Biochemist: What are the two sequences?

Structural biologist: The target is an SCP domain-containing protein from a Candidatus Woesearchaeota archaeon: MAFYDSDKHLIPIMMQLIAENVGEKTYDFELARECSRHAVRMSHIGECFSSDAFSFIGVPENVLSEIIFDGDFVGTAEKIVERLLSSPKHRNKIEQYPIIGIGTSVGYGLCGETRLYVVQRFRC

The starting design is a 64-residue minibinder: MSFKELLKKRYPDAEVIEIESPRATSYIIYHKEQILVASVYKDGKVKFFGSEEVKEIYEEYKNQ

The two are predicted to dock like this:
Amino acid sequence: MAFYDSDKHLIPIMMQLIAENVGEKTYDFELARECSRHAVRMSHIGECFSSDAFSFIGVPENVLSEIIFDGDFVGTAEKIVERLLSSPKHRNKIEQYPIIGIGTSVGYGLCGETRLYVVQRFRC
Amino acid sequence: MSFKELLKKRYPDAEVIEIESPRATSYIIYHKEQILVASVYKDGKVKFFGSEEVKEIYEEYKNQ
């Protein structure tokens, strides 16, 4: 795992899974860049937290992380989407907005486990 | 001609990323401002995201 571009490899799979469950979203690359920056922040700290903890962002946001077992990045990304869709708070945002950006980062959690960190942001 | 080769032919300026997972092989194309996906499942199902054009290319592949 000398190099893994989690955004490039995992975002399309997450978009496909979202589309299967709630309909196709338009992907916004500008929102996605901001999502990636925040995912990196969370992965460096080893915890999930709202962007509003650092500054007002002005857009709806979902954040979540999940343990990566046996290097299964794809399965971990799918589990994150399933967890977000199973949570009414998170699912409502995914359903409500036509435009989404997604960012990811692979890092360590507080116990040293490898985790995938995911940020979604939305707009009209 | 393989499906990946047909995708490269149709989108010559785009990278075609192939990702294998336990359930499917997914083909990803970043083209202009779009993300396009075709996932070919081991159970025979095929799913698409982002464009009908990718589905049409898959049908060409199956009919050659």

Biochemist: Where do they meet?

Structural biologist: Four binder strands and their loops face a helical stretch of the target from Asp7 to Glu20. The site also includes the target's Glu24 to Tyr27 loop and its helical residues Phe29, Glu30, Val74 and Glu78. Every structure and outcome we discuss is computed, not measured.

Biochemist: What does the first step, K47F+F49Y, do?

Structural biologist: It is strongly favored by the calculation and becomes the working design. On strand 4, binder Phe47 gives up lysine's salt bridge to target Glu20 and a backbone hydrogen bond to Gln16, and lies against both residues instead. Binder Tyr49 loses touch with target Ala19 but keeps Met15, Gln16 and Glu24, and adds a hydrogen bond to the Lys25 backbone. Broader packing and the new hydroxyl may both contribute.

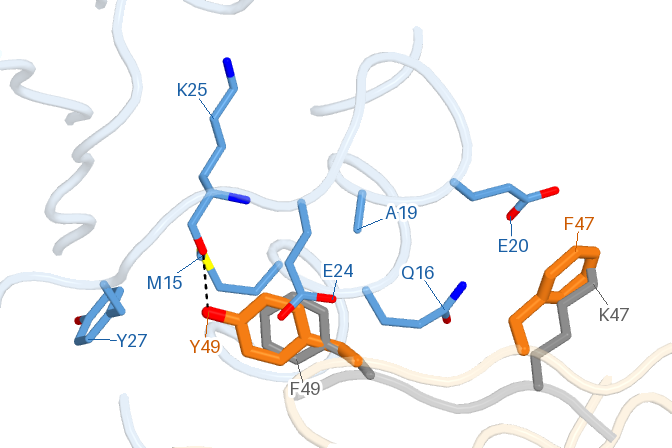
K47F+F49Y near target Gln16, Glu20 and Lys25, with old side chains gray, new ones orange and target residues blue. Dashes in these pictures mark polar contacts in a single prediction; the text counts only contacts that most of the models share.

Biochemist: And I28M+F47M?

Structural biologist: That scores far below the working design, with no reliable placement on the target. Binder Ile28, on strand 2, had rested against target Pro12, and Phe47 against Gln16 and Glu20. Flexible methionines may fit these surfaces less well than a branched side chain and a ring.

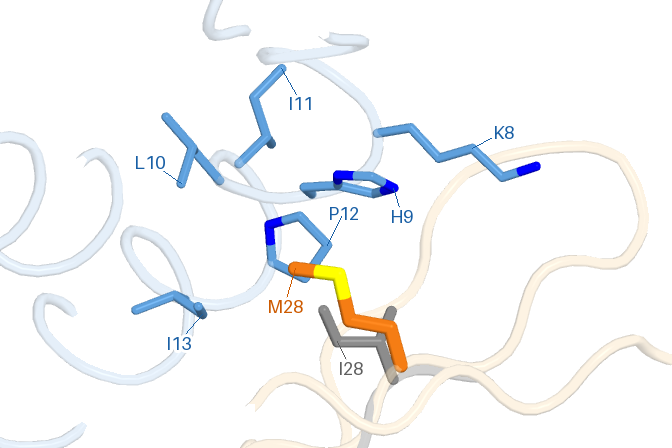
I28M near target Pro12 and Ile13, overlaid on the earlier pose.

Biochemist: What about E15R+Y30F?

Structural biologist: The predicted effect is strongly negative, and the binding mode becomes uncertain. The binder's loop residue Glu15 had a salt bridge with target Lys8, which arginine would probably repel. On strand 2, Phe30 lacks the hydroxyl that could bond to that lysine's backbone. Either change could be responsible.

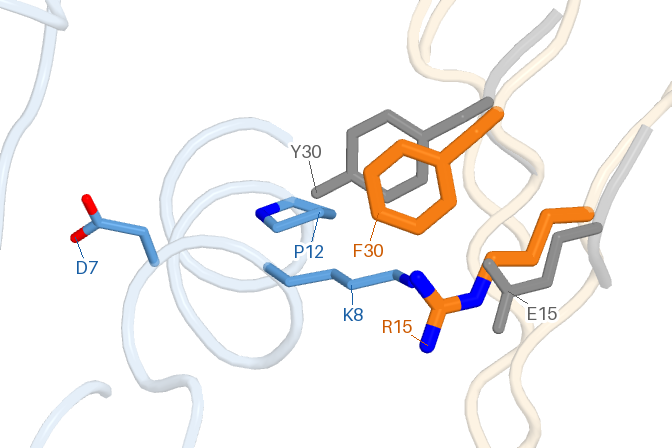
E15R+Y30F near target Asp7, Lys8 and Pro12, overlaid on the earlier pose.

Biochemist: How does S26W+V37Y fare?

Structural biologist: It comes out far behind in the prediction, without a dependable pose. Binder Ser26, on strand 2, sat against target Ile13, and Val37, on strand 3, against Pro12 and Gln16. Large rings may not fit so near the helix.

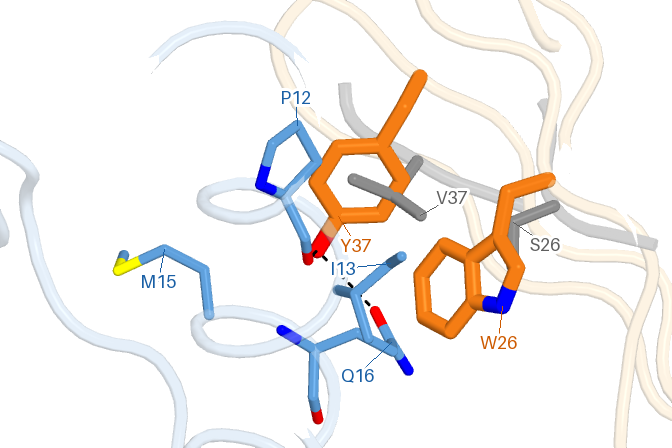
S26W+V37Y near target Pro12, Ile13 and Gln16.

Biochemist: What happens with P22K+Y30W?

Structural biologist: This pair scores above the working design and replaces it. Binder Trp30 retains tyrosine's hydrogen bond to the target's Lys8 backbone and its packing with Lys8 and Pro12, while reaching Ile11, Tyr27 and Phe29. Elsewhere, binder Tyr41 gains a hydrogen bond to target Glu20, and some smaller contacts rearrange. Loop position 22 makes no lasting contact before or after, so the broader ring is the likelier explanation, though it isn't tested alone.

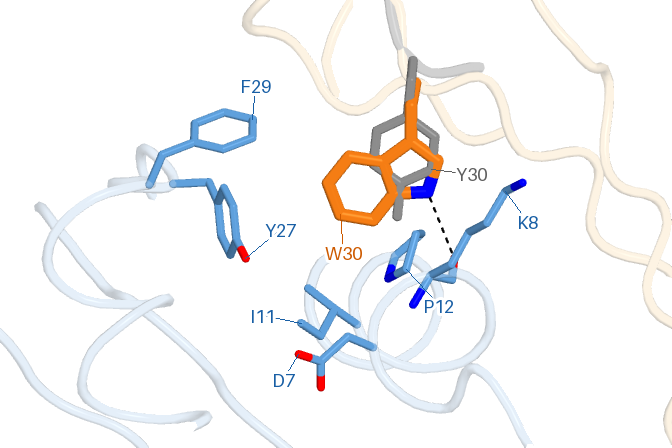
Y30W near target Lys8, Ile11, Pro12, Tyr27 and Phe29.

Biochemist: And S26A+V37Y?

Structural biologist: It is heavily disfavored by the calculation, which cannot place the binder with confidence. Binder Ser26 now only grazes target Ile13, and alanine adds no bulk. Suspicion falls on Tyr37, common to both pairs, which may crowd target Pro12 and Gln16 where valine fitted.

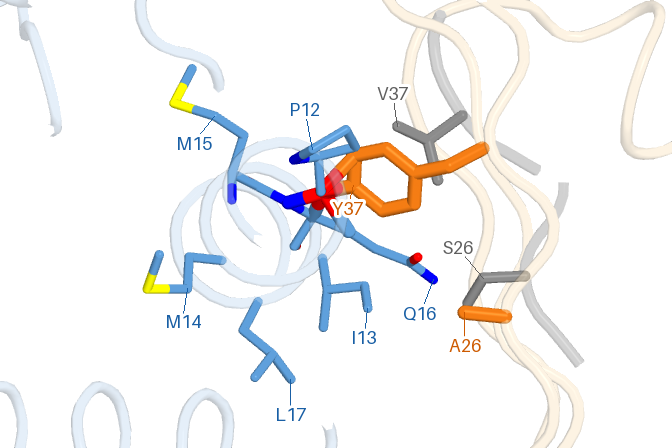
S26A+V37Y near target Pro12, Ile13 and Gln16.

Biochemist: What does I19F+Y49N do?

Structural biologist: It is expected to hurt badly, and no trustworthy pose emerges. Binder Ile19, on strand 1, nestled against target His9, Ile13 and Val74, where phenylalanine may be too large. Asn49 is probably too short to cover target Met15 and reach the Lys25 backbone as tyrosine did.

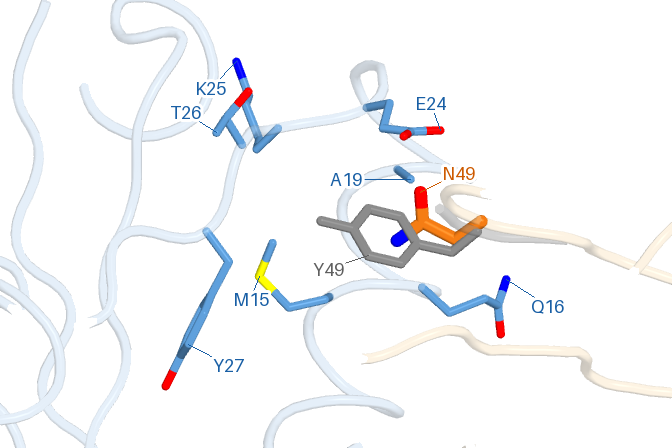
Y49N near target Met15, Gln16 and Lys25, overlaid on the earlier pose.

Biochemist: What about E33R+Q34K?

Structural biologist: It comes out ahead in the prediction and is carried forward. The binder's loop residue Glu33 only brushed target Phe29, whereas Arg33 lies against that ring and forms a salt bridge with Glu30. Binder Lys34, on strand 3, makes faint contact with Phe29 where glutamine had nothing steady. Reversing a charge beside the target's glutamate plausibly helps, although the replacements aren't separated.

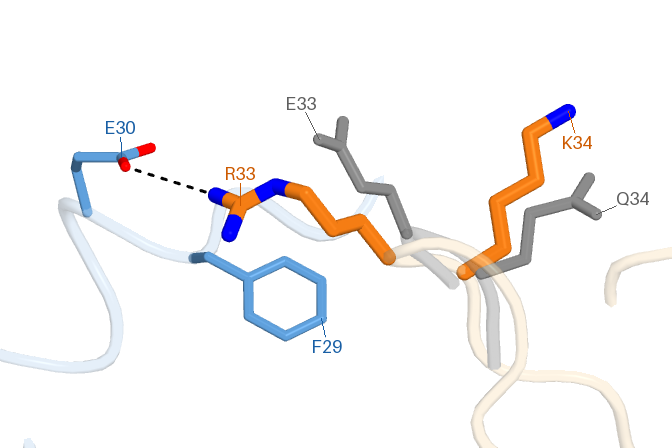
E33R+Q34K near target Phe29 and Glu30.

Biochemist: And R33V+K34M from there?

Structural biologist: The predicted effect is large and negative. Binder Val33 still meets target Phe29 but loses the Glu30 salt bridge. The pose shifts, with binder Met34 reaching target Ile11 and making a backbone hydrogen bond to Tyr27, while binder Trp30 loses Ile11 and its bond to Lys8. The new contacts apparently don't compensate.

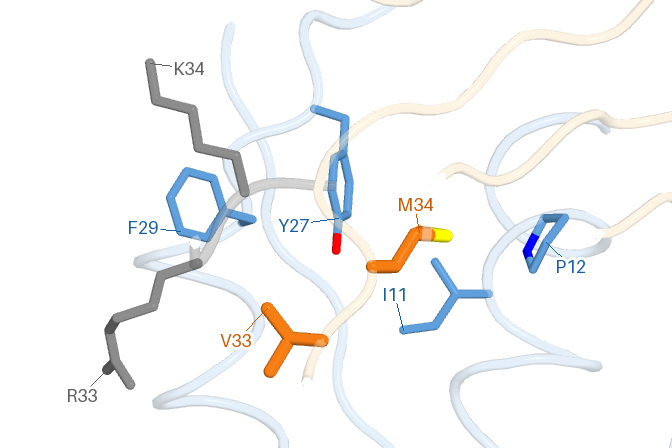
R33V+K34M near target Ile11, Tyr27 and Phe29, with the old binder overlaid on the new pose.

Biochemist: How about I17D+I35V?

Structural biologist: It scores far below the working design and leaves the pose unresolved. Binder Ile17, on strand 1, lay against target Lys8 and His9, and Ile35, on strand 3, against Pro12 and Tyr27. Both replacements remove nonpolar surface, and aspartate may be costly to bury even beside a lysine.

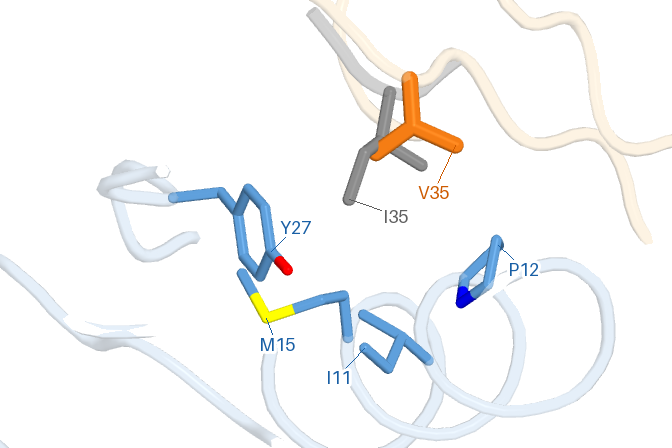
I35V near target Pro12 and Tyr27, overlaid on the earlier pose.

Biochemist: What comes of S26E+R33I?

Structural biologist: The calculation strongly disfavors it and finds no convincing arrangement. Binder Ile33 cannot form arginine's salt bridge with target Glu30, and Glu26 would put a charge near the target's nonpolar Ile13, which serine just skimmed. Either could matter.

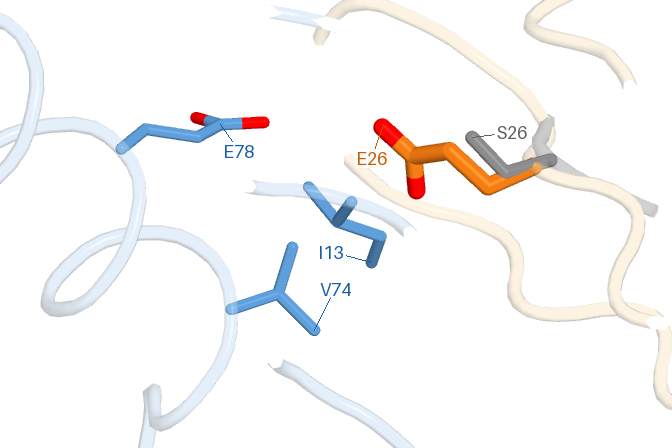
S26E near target Ile13, Val74 and Glu78, overlaid on the earlier pose.

Biochemist: And R33Y+I35M?

Structural biologist: That is expected to hurt. Binder Tyr33 loses the salt bridge and hardly meets target Phe29. Binder Met35 adds target Ile11 and Met15 to isoleucine's contacts, but binder Trp30 loses Ile11 and Tyr27, so the longer side chain may be competing with its neighbor.

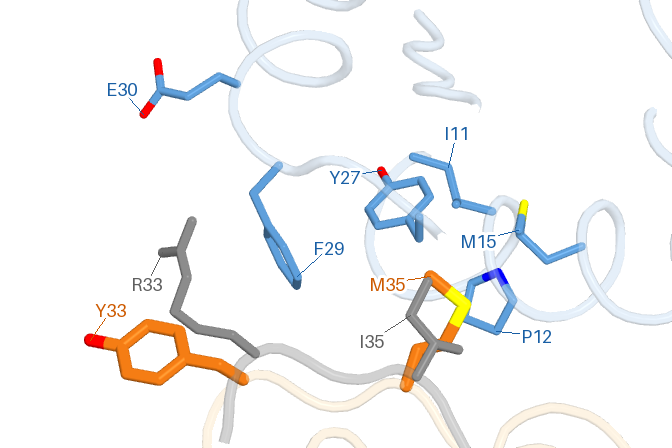
R33Y+I35M near target Ile11, Met15, Tyr27, Phe29 and Glu30.

Biochemist: What does I17V+K34L do?

Structural biologist: It comes out behind in the prediction. The shorter binder Val17 keeps target His9 but loses Lys8, and Leu34 gives up lysine's light touch on Phe29. Binder Ser21 also leaves target Val74. Lost packing may explain this, despite new contacts with target Ile13 and Leu17.

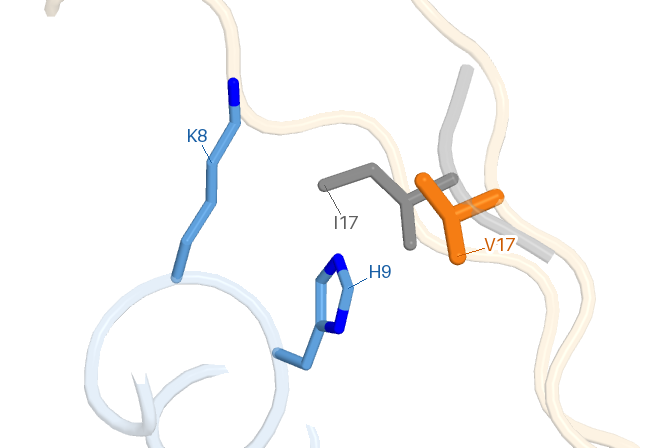
I17V near target Lys8 and His9.

Biochemist: And I17V+F47W?

Structural biologist: This step scores far below the working design, with no credible pose. Binder Val17 allowed one in the previous pair, which suggests that Trp47 is too bulky for phenylalanine's place over target Gln16 and Glu20. The replacements could also compound each other.

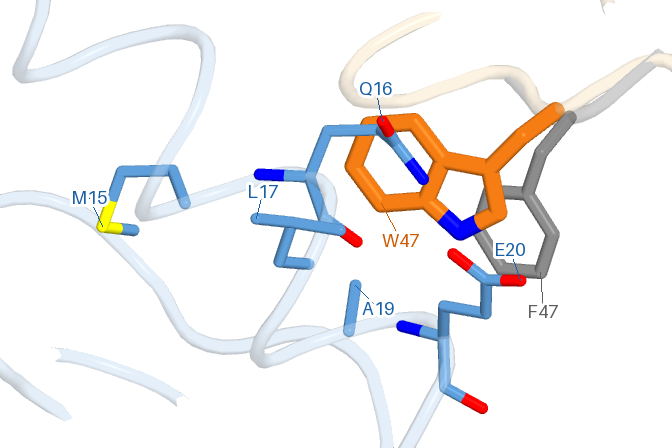
F47W near target Gln16 and Glu20, overlaid on the earlier pose.

Biochemist: What about S21V+I28P?

Structural biologist: The predicted effect is sharply negative, and the binder's position is uncertain. Its loop residue Ser21 touched target Val74, and Ile28 touched Pro12. Proline lacks a backbone NH and may disrupt strand 2, though valine's share is unknown.

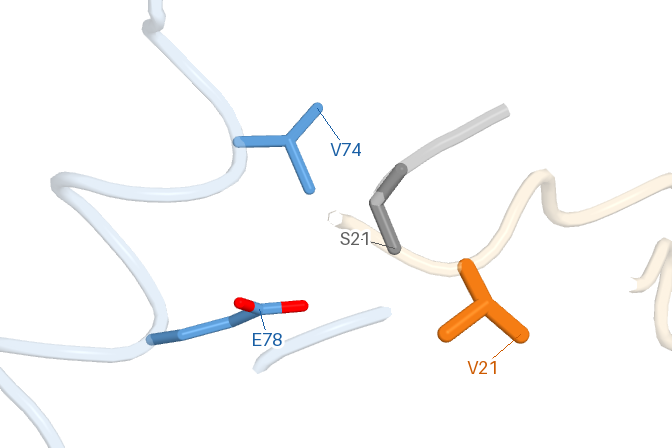
S21V near target Val74 and Glu78, overlaid on the earlier pose.

Biochemist: How does R23D+R33Y fare?

Structural biologist: It is disfavored by the calculation. The binder's loop residue Arg23 was only marginally in touch with target Glu78, and aspartate, now sharing that residue's charge, makes no stable contact. Binder Tyr33 again loses the Glu30 salt bridge and most contact with Phe29, while binder Tyr41 loses its bond to Glu20.

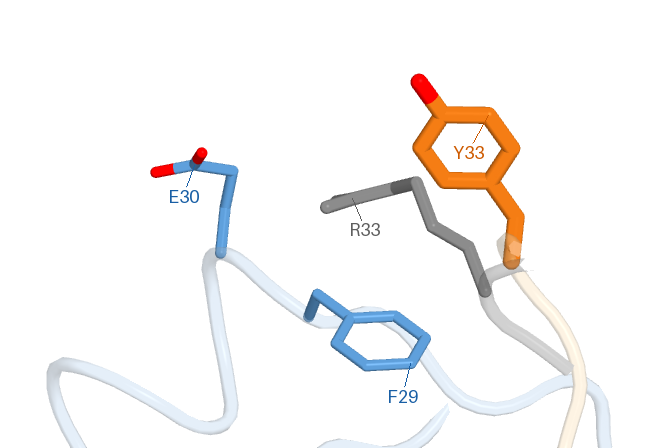
R33Y near target Phe29 and Glu30.

Biochemist: Which design is best overall?

Structural biologist: The one carrying P22K+Y30W+E33R+Q34K+K47F+F49Y, which scores far above the start and has a confidently predicted interface: MSFKELLKKRYPDAEVIEIESKRATSYIIWHKRKILVASVYKDGKVFFYGSEEVKEIYEEYKNQ

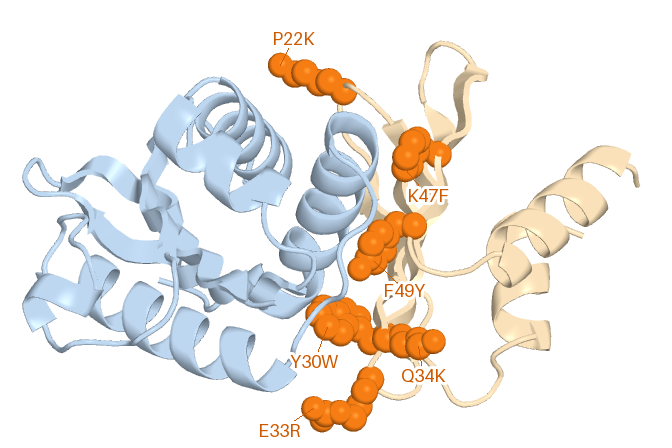
The final complex, with the target pale blue, the binder pale orange and side chains differing from the start as orange spheres.

Biochemist: So what does this target want from a binder?

Structural biologist: The predictions favor aliphatic side chains along the target's helix: binder Ile17 and Ile19 around His9, and Ile28, Ile35 and Val37 around Pro12. They favor aromatics on either side, with binder Trp30 bonding to the target's Lys8 backbone and covering Ile11, Tyr27 and Phe29, Phe47 over Gln16 and Glu20, and Tyr49 reaching the Lys25 backbone.

The favored design also pairs charges, binder Glu15 with target Lys8 and binder Arg33 with target Glu30. Binder Ser39, Tyr41 and the Gly50 backbone hydrogen-bond to target Gln16, Glu20 and Glu24, respectively.

Since the replacements come in pairs, the cautions are inferences. The predictions argue against a ring at binder position 37, shortening Ile17 or Tyr49, replacing Phe47 with methionine or tryptophan, putting proline in strand 2, and removing the positive charge at position 33.